# A minibinder against RNA polymerase subunit sigma

The starting design is a 76-residue minibinder with four helices, set against a largely helical surface of RNA polymerase subunit sigma from Eubacteriales.

Target sequence: METDVELIRKWKDGDEDAFDAMYQRYKQTAMRTAWLLCHNLADSEDIVQETFVQCYFHIRELKDENRFRPWMLKCLVRTGWKLMKKQKKEMPEEQMELHLEREKYLETTFSGKTAGEPLEEAIAREFSGELTKAIRRLSEKHRLVIVLYYYDELSVHEIAKITGCLEGTVKSRLHFARRQLKKMLSDAGEEETGRVIYERG

Starting binder: MSIKEILLRLYERERNPGNRRVLLALIDFPDDDPELAEDFVEGKADEEDYRRFIEEAMEEYGLENEEEVYDFYFNR

The two are predicted to dock like this:
């Protein structure tokens, strides 16, 4: 199996099969992260698809090819911010034409390369429990650091770089998020006292 | 049932590695972390979270102001 470095070098040289191999290697990670952040299958698919469009057009900006995963996740987070702010509906006509051109490119280039319905359905089932409900109820900024730290296993330093925050800010957000999750799960457990406790799968 | 018992039950039945990492962190992480309090002193913490943390500590521990919360965590 080729390394990320080997595939990215081929990809930079125009090898479309190398790009496809990288997409297949990382699509589950990207979809899981997007789903945990936005809890909407359609938005998650849009985020992942646009993320890989960004990676495709900007791969030559990645200087350290060993760092693709955090670089891709940075693209993913930024793409998610744009979609959650809904600013594309307020886009000027000139930028709307560029947006439509990019969507046309997506259809032509990535047809059949999206995560697909079976992957999305598997992710939704795997993350259907009380912890995921609690994570969904966190504010965006707290949810982001929890997902990047515990599911993507990024360091505080890497998260700070992705988010543009100080490391202390990331640490405090992780602390507050953990406290909130404990409180939410405590409340849910008390509601289950007189009922069958549902297992998380 | 205590929060620790609830978290242990969830953890024992959880199979997703990321979910397990979160649950374990909730089980093991102390609520009164001195390292976080150091971040407040250095002015590196998220300002909104800082205010909320102070307010919650004042209410939980019966403290009157920010200075008492600081003393509670650093000068005990």
């Amino acid at each position: 199996m080729e390394t990320d470095v080997e595939l990215i070098r081929k990809w930079k040289d125009g090898d479309e099969d190398a790009f496809d191999a990288m997409y297949q290697r990382y699509k589950q990670t990207a979809m899981r992260t997007a789903w945990l952040l936005c809890h909407n299958l359609a938005d998650s698919e849009d985020i992942v698809q646009e993320t890989f469009v960004q990676c495709y057009f900007h791969i030559r900006e990645l200087k350290d090819e060993n760092r693709f995963r955090p670089w891709m996740l940075k693209c993913l987070v930024r793409t998610g911010w744009k979609l959650m702010k809904k600013q594309k509906k307020e886009m000027p006509e000139e930028q709307m034409e560029l947006h439509l051109e990019r969507e046309k490119y997506l259809e032509t280039t990535f047809s059949g390369k999206t995560a697909g319905e079976p992957l999305e359905e598997a992710i939704a089932r795997e993350f259907s429990g009380e912890l995921t409900k609690a994570i969904r109820r966190l504010s965006e900024k707290h949810r982001l650091v929890i997902v990047l730290y515990y599911y993507d296993e990024l360091s505080v330093h890497e998260i700070a770089k992705i988010t543009g925050c100080l490391e202390g800010t990331v640490k405090s957000r992780l602390h507050f998020a953990r406290r909130q999750l404990k409180k939410m799960l405590s409340d849910a457990g008390e509601e289950e006292t007189g009922r069958v406790i549902y297992e998380r799968g | 049932m205590s929060i620790k018992e609830i978290l242990l039950r969830l953890y024992e039945r959880e199979r997703n590695p990321g979910n397990r990492r979160v649950l374990l962190a909730l089980i093991d992480f102390p609520d009164d972390d001195p390292e976080l309090a150091e971040d407040f002193v250095e002015g590196k913490a998220d300002e909104e979270d800082y205010r909320r943390f102070i307010e919650e500590a004042m209410e939980e521990y019966g403290l009157e102001n920010e200075e008492e919360v600081y003393d509670f965590y650093f000068n005990r």

Residues named here with numbers above 100 are the target's; the rest are the binder's. Binder helix 1 lies against K182, L185 and S186, and helix 2 covers the hydrophobic patch of L131, Y150 and Y151. Helices 3 and 4 and the nearby loops follow the target helix from G168 to R179, with helix 4 also reaching K141 and H142.

Every structure described, and every gain, loss or tie, is a computational estimate rather than a measurement. Each round alters the baseline, the best design so far.

## Helix 2, helix 3 and the adjoining loops

Round 1 is V22I/F29H/D39L. V22 rests on target L131, Y150 and Y151, F29 on H175 and R178, while D39 grazes G168 and K171. Does this variant improve predicted binding?

Result: Yes, and it becomes the baseline. I22 keeps the same partners, H29 makes a backbone hydrogen bond to K182, and L39 settles against K171 and S172, although E35 loses its salt bridge to K171. Fuller nonpolar packing may explain the gain, but no single substitution can be credited.

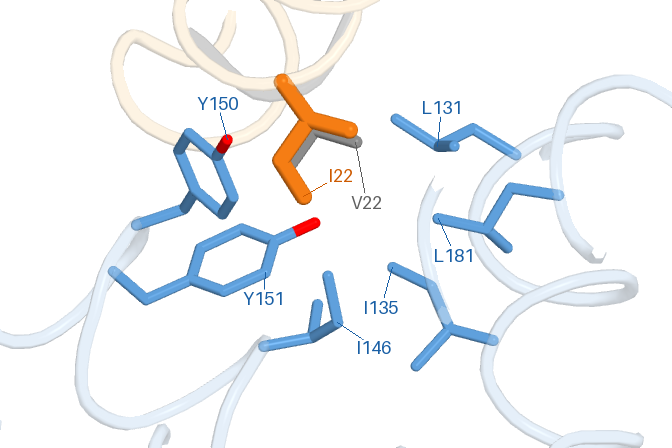
V22I beside target L131, Y150 and Y151, with the old side chain gray, the new one orange and target residues blue. In every panel, a dashed line is a polar contact in that particular model; the description keeps to bonds found in a majority of the models.

Round 2 is N19S/D32H/A45L. N19 contacts target F127 and L131 and hydrogen-bonds to Y151; D32 engages H175, R178 and K182; A45 brushes G168, T169 and S172. Is the variant predicted to bind more strongly or more weakly?

Result: More weakly. S19 retains only Y151, H32 has no lasting contact, and L45 merely skims S172. Lost packing at 19 and lost salt bridges at 32 are both plausible causes.

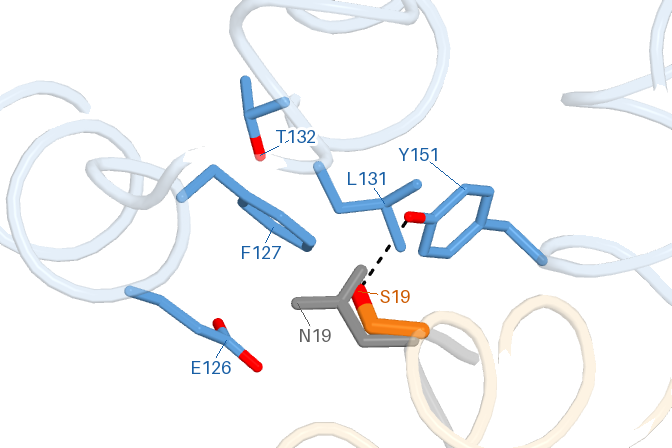
N19S near target F127, L131 and Y151.

Round 3 is L7F/E35I/L39E. L7 grazes target K182 and L185, E35 lies on H175, and L39 on K171 and S172. Is this likely to harm binding?

Result: Yes, the predicted harm is large. F7 presses on K182 and L185, but I3 loses both and L10 loses L185. I35 disengages, and E39 keeps only K171. The phenyl ring may displace its neighbors, and position 39 may suit leucine better than an acid.

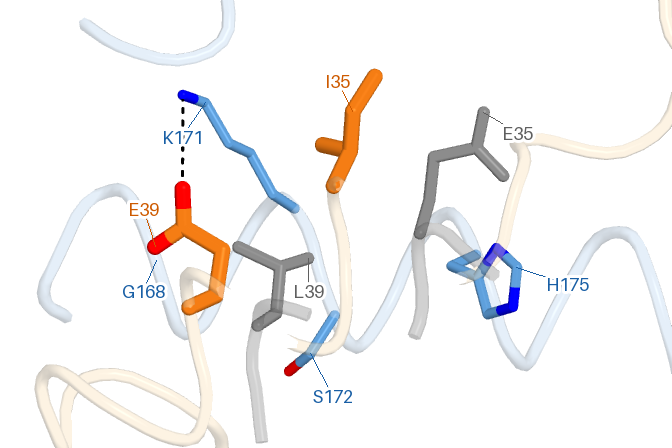
L39E and E35I near target K171, S172 and H175.

Round 4 is I22V/Y50F/L63F. I22 sits on target L131, Y150 and Y151; Y50 and L63 have no regular target partner. Were the binder to carry these substitutions, how would it fare?

Result: Likely worse than the baseline. V22 meets the same residues and neither phenylalanine engages the target, so the contacts do not explain the drop. Valine may fill the patch less well, or the other substitutions may disturb the fold.

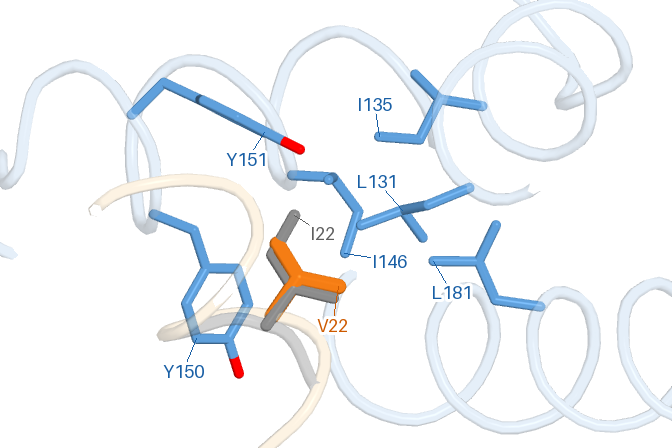
I22V beside target L131, Y150 and Y151.

Round 5 is N19T/I22A/D33N. N19 and I22 share target L131 and Y151, and D33 forms a salt bridge with R179. Does this represent an improvement in modelled binding?

Result: No, a large regression, and the binder cannot be placed reliably on the target. Shrinking residue 22 while removing the charge at 33 plausibly weakens separate footholds at once.

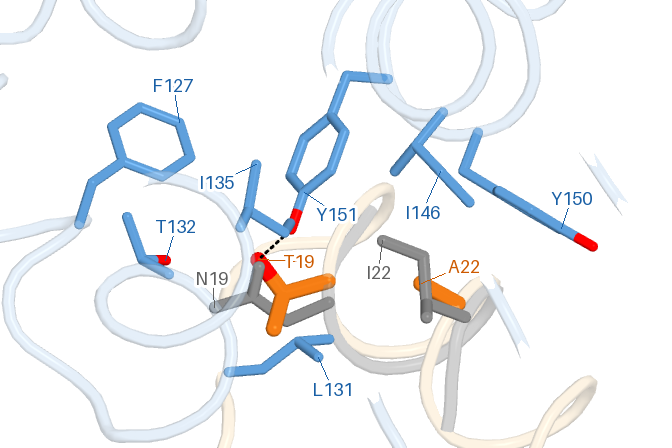
N19T and I22A near target F127, L131, Y150 and Y151.

## Around target F176 and L185

Round 6 is A25G/A45M/E60K. A25 rests on target Y150, A45 skims G168, T169 and S172, and E60 makes no lasting contact. Which better describes the prediction, a stronger binder or a weaker one?

Result: A stronger binder, and the new baseline. M45 reaches F176, G25 only grazes Y150 and R178, and K60 remains unengaged. E35 also regains its salt bridge to K171. Flexible methionine lying against an aromatic ring is a plausible source of the gain, though it is not tested alone.

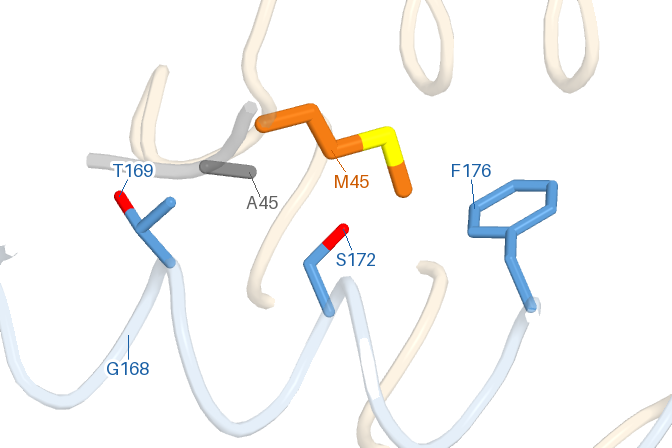
A45M near target T169, S172 and F176.

Round 7 is L8F/L10M/I27L. L10 touches target L185, while L8 and I27 have no settled target contact. Is harm to binding likely?

Result: No, the prediction is neutral, and the baseline stays. M10 reaches L131 as well as L185; F8 and L27 remain uninvolved. Position 10 seems to accept either flexible hydrophobic side chain.

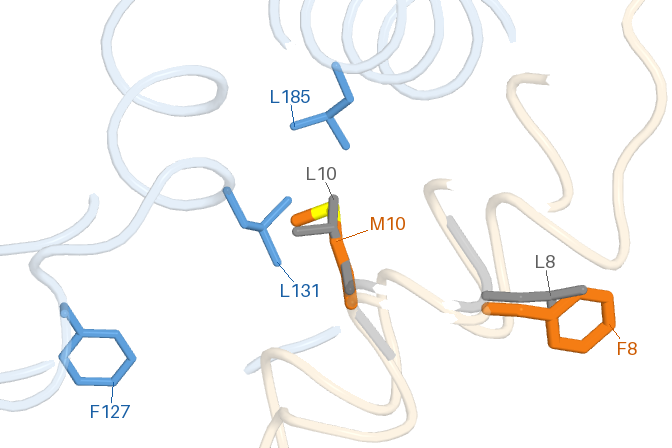
L10M and L8F with target F127, L131 and L185.

Round 8 is R52L/E56L/Y61K. R52 lies on target F176, E56 pairs with R179, and Y61 lacks a stable partner. How would a binder carrying these substitutions fare?

Result: Likely better, and it is carried forward. L52 keeps F176, L56 gives up the salt bridge and just brushes F176 and R179, and K61 stays unengaged. Elsewhere, K44 gains L166 and E48 hydrogen-bonds to S139. Less charged surroundings may suit the F176 ring.

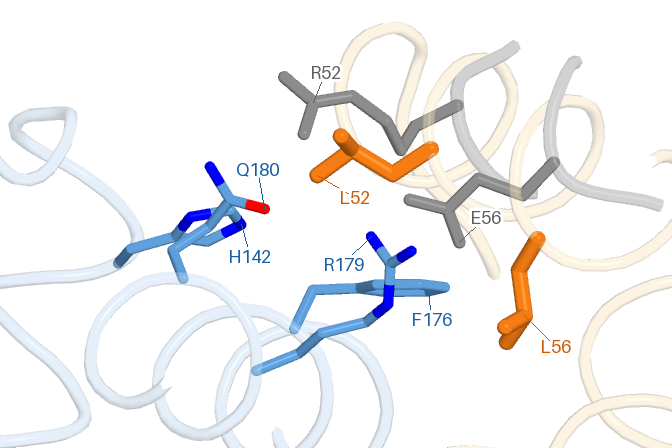
R52L and E56L near target F176 and R179.

## The Y150 patch and the H142 region

Round 9 is I3R/I22L/H29F. I3 touches target K182 and S186, I22 covers L131, Y150 and Y151, and H29 meets R178 and K182. Does predicted binding improve?

Result: No, it is about the same, so the baseline stays. R3 hydrogen-bonds to S186, L22 adds I135, I146 and L181, and F29 adds H175 and R179. Losses elsewhere, including L26 against K182, may offset these additions.

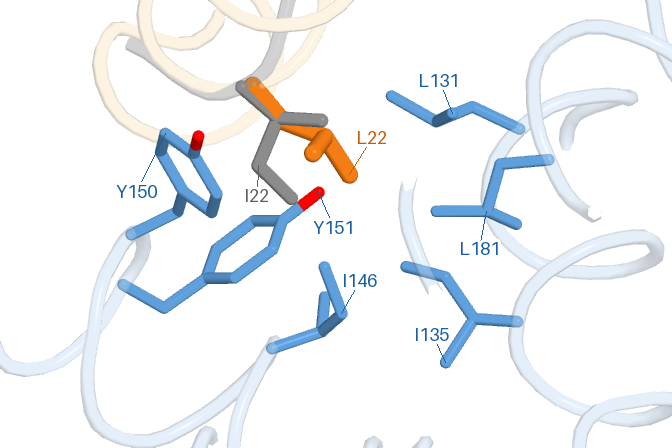
I22L among target L131, I135, I146, Y150, Y151 and L181.

Round 10 is E48Q/D49T/L56S. E48 hydrogen-bonds to target S139 and H142, and D49 to H142, S172 and the R173 backbone; L56 grazes F176 and R179. Is the expected binding stronger or weaker?

Result: Weaker. Q48 keeps only S139, and T49 keeps H142 and F176 but loses S172 and R173. S56 gains a hydrogen bond to R179. The carboxylates probably sustain a polar network that neutral replacements only partly reproduce.

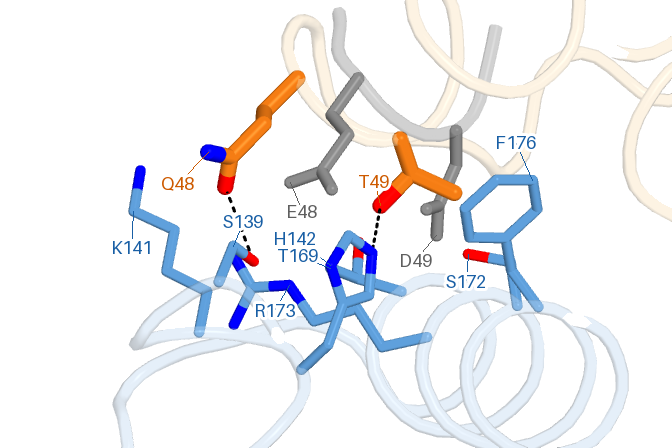
D49T and E48Q near target S139, H142, S172 and R173.

Round 11 is L10P/R21K/D49P. L10 rests on target L185, R21 bonds to E153 and the Y150 backbone, and D49 links H142, S172 and R173. Is this likely to be harmful to binding?

Result: Yes, likely very harmful. P10 shifts to F127, K21 keeps only E153, and P49 touches T169 and S172 without hydrogen bonds. Both prolines fall within helices, which they may distort because proline lacks a backbone amide hydrogen.

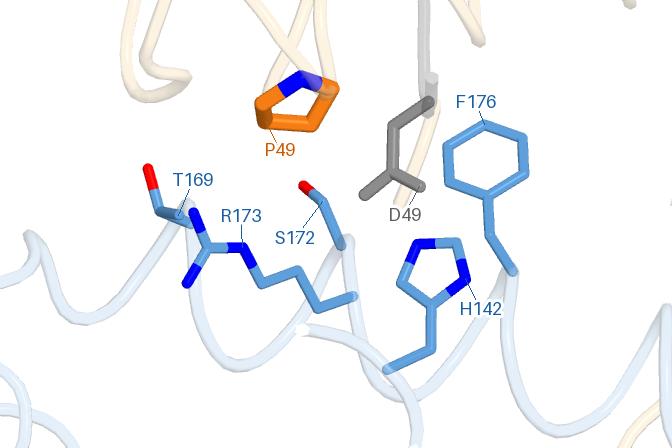
D49P beside target H142, T169, S172 and R173.

Round 12 is E5S/H29K/L52K. E5 has no regular partner, H29 lies on target R178 with a backbone hydrogen bond to K182, and L52 contacts F176. How would this variant fare against the baseline?

Result: Likely far worse. The substituted positions keep their contacts and only I6 loses S186, which hardly explains so large a drop. One possibility is repulsion between the new lysines and a target face rich in positive charge.

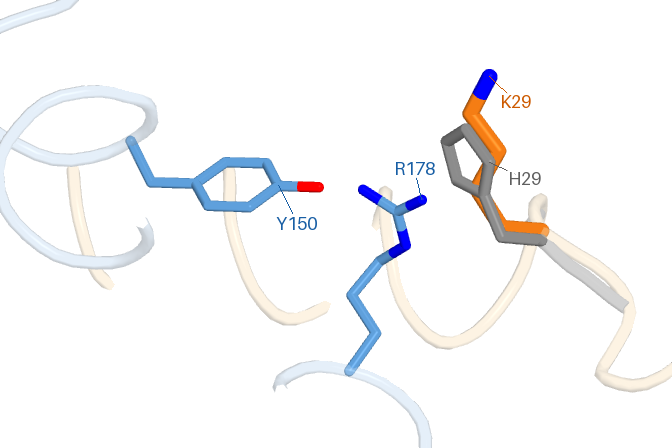
H29K near target Y150 and R178.

Round 13 is I22V/H29Y/D49L. I22 occupies the target's Y150 patch, H29 meets R178 and K182, and D49 bonds to H142, S172 and R173. Is this an improvement in computed binding?

Result: No, a severe regression, with no dependable bound arrangement. Leucine's side chain cannot make aspartate's hydrogen bonds, which is a likely contributor, though the smaller V22 or larger Y29 could also matter.

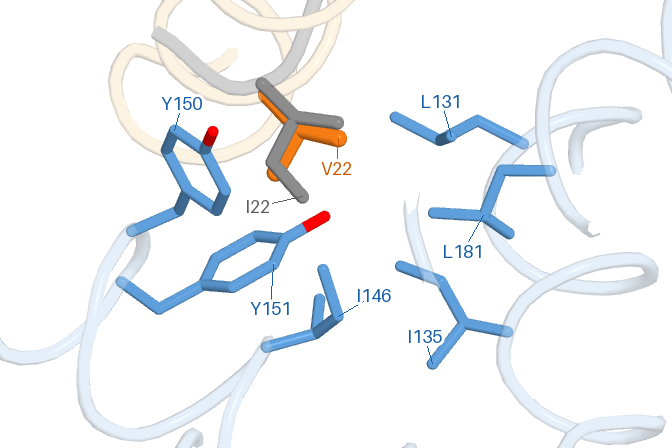
I22V with target L131, I146, Y150 and Y151.

## The loops and the approach to target K182

Round 14 is I3V/N16F/D46E. I3 touches target K182 and S186, N16 hydrogen-bonds to E126 and lies on F127, and D46 pairs with R173. Is the modelled binder stronger or weaker than the baseline?

Result: Weaker. V3 loses K182, F16 leans on R125 and E126 without the hydrogen bond, and L23 leaves L131. E46 adds a salt bridge to K141 and contact with T169, apparently too little to compensate.

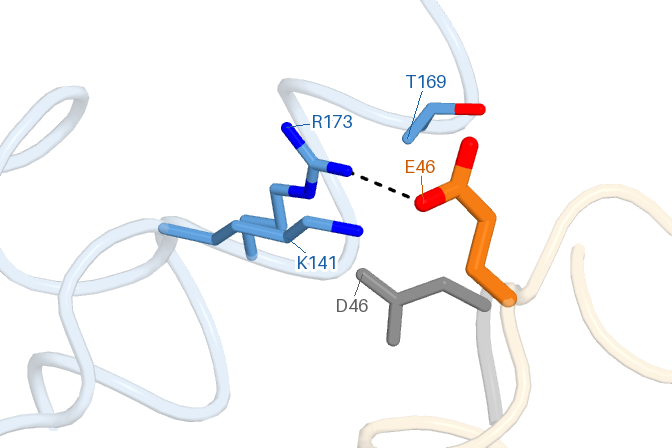
D46E near target K141, T169 and R173.

Round 15 is D31Y/L39W/M45W. D31 forms a salt bridge with target K182 and contacts H175 and R179; L39 covers G168, K171 and S172; M45 touches F176. Is binding likely to suffer?

Result: Yes, the predicted loss is large. All the new rings find target contacts, but Y31 lacks the K182 salt bridge, and E35, L36 and K44 lose K171, H175 and L166 respectively. The added bulk may push neighboring residues out of position.

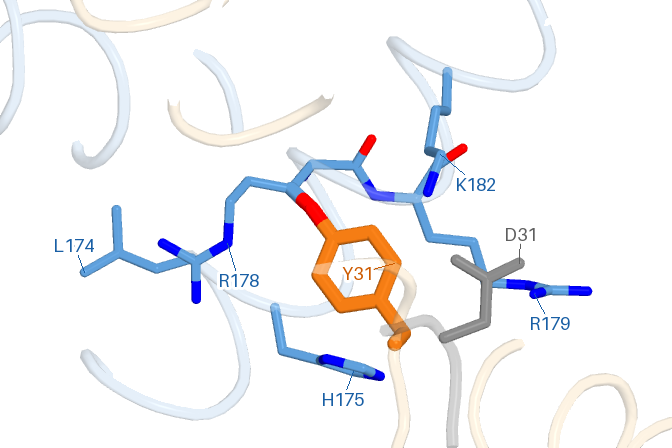
D31Y beside target H175, R179 and K182.

Round 16 is I6M/L26D/E55D. I6 rests on target S186, L26 nestles against R178, L181 and K182, and E55 has no lasting contact. Were these substitutions made, how would the binder fare?

Result: Likely far worse. M6 only brushes S186, D26 only skims R178, and D55 stays unengaged. H29 and D31 also lose their bonds to K182. Despite the nearby positive charges, position 26 probably needs to pack against L181 and the nonpolar stems of arginine and lysine, which aspartate does poorly.

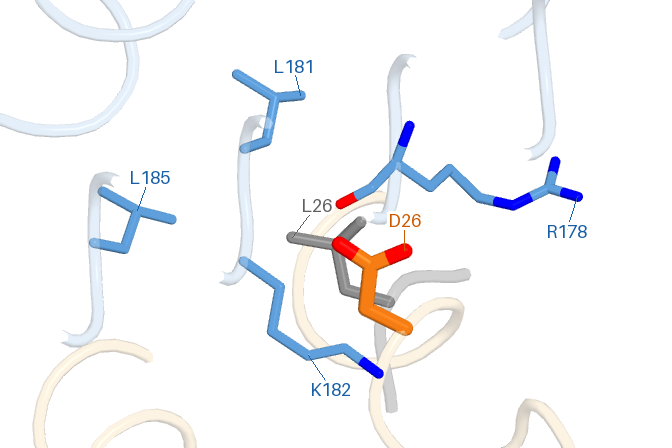
L26D among target R178, L181, K182 and L185.

Round 17 is I6Y/R21K/L56F. I6 contacts target S186, R21 holds E153 and the Y150 backbone, and L56 grazes F176 and R179. Does this improve predicted binding?

Result: No, it is neither better nor worse, and the baseline stays. Y6 reaches L185, G189 and I197, F56 lies on R179, and M1 gains backbone hydrogen bonds to V196 and Y198. K21 loses Y150 and L23 loses L131, so gains and losses may cancel.

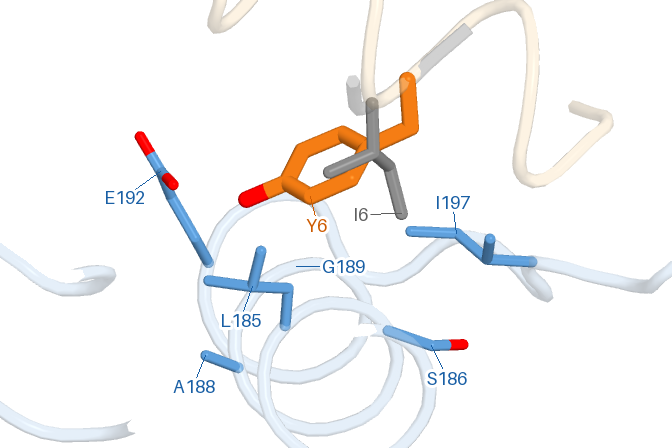
I6Y near target L185, S186, G189 and I197.

Round 18 is D31E/M45Q/L56W. D31 engages target H175, R179 and K182, M45 lies on F176, and L56 skims F176 and R179. Is a stronger or a weaker binder predicted?

Result: A much weaker one. E31 pairs with R179 in place of K182, Q45 leaves F176, and W56 makes only glancing contact. Side-chain length at 31 and nonpolar character at 45 may both matter.

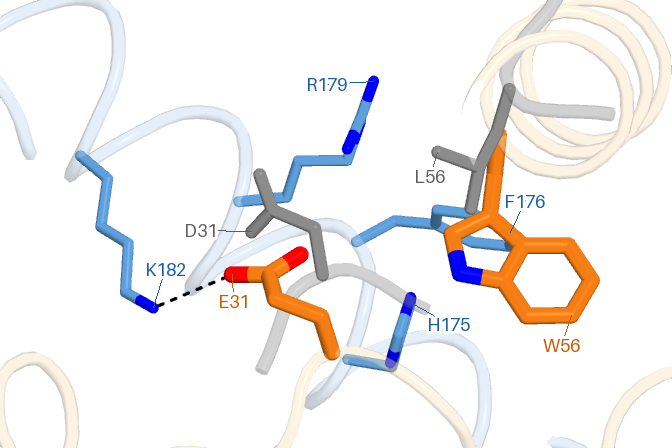
D31E and L56W near target H175, F176, R179 and K182.

## The whole interface

The best design comes from round 8 and combines V22I/F29H/D39L, A25G/A45M/E60K and R52L/E56L/Y61K. It is predicted to bind far better than the start, and its interface is modelled with confidence.

Final binder: MSIKEILLRLYERERNPGNRRILLGLIDHPDDDPELAELFVEGKMDEEDYRLFIELAMEKKGLENEEEVYDFYFNR

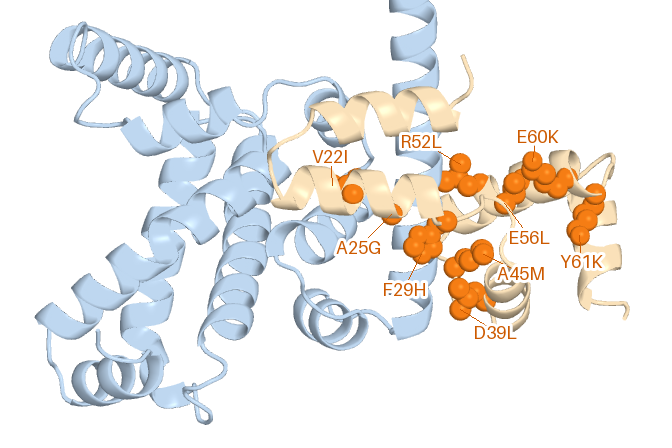
The final complex, with the target pale blue, the binder pale orange and side chains that differ from the start as orange spheres.

Because substitutions always come in groups, preferences at single positions are inferences. The predictions favor medium-sized hydrophobic side chains on the binder: isoleucine or leucine at 22 against L131, Y150 and Y151, L26 against L181, leucine or methionine at 10 against L185, L39 beside K171 and S172, and M45 and L52 around F176.

They also favor keeping specific polar partners: N16 with E126, N19 with Y151, a basic residue at 21 with E153, D31 with K182, D46 with R173, and E48 and D49 around H142. Every variant that replaces D49 or D31 fares worse.

The predictions disfavor prolines within helices, an acid at 26 or 39, lysines at 29 and 52 together, and large aromatics placed jointly at 31, 39 and 45. Extra contacts alone are not enough, since several variants gain partners without any gain in predicted binding.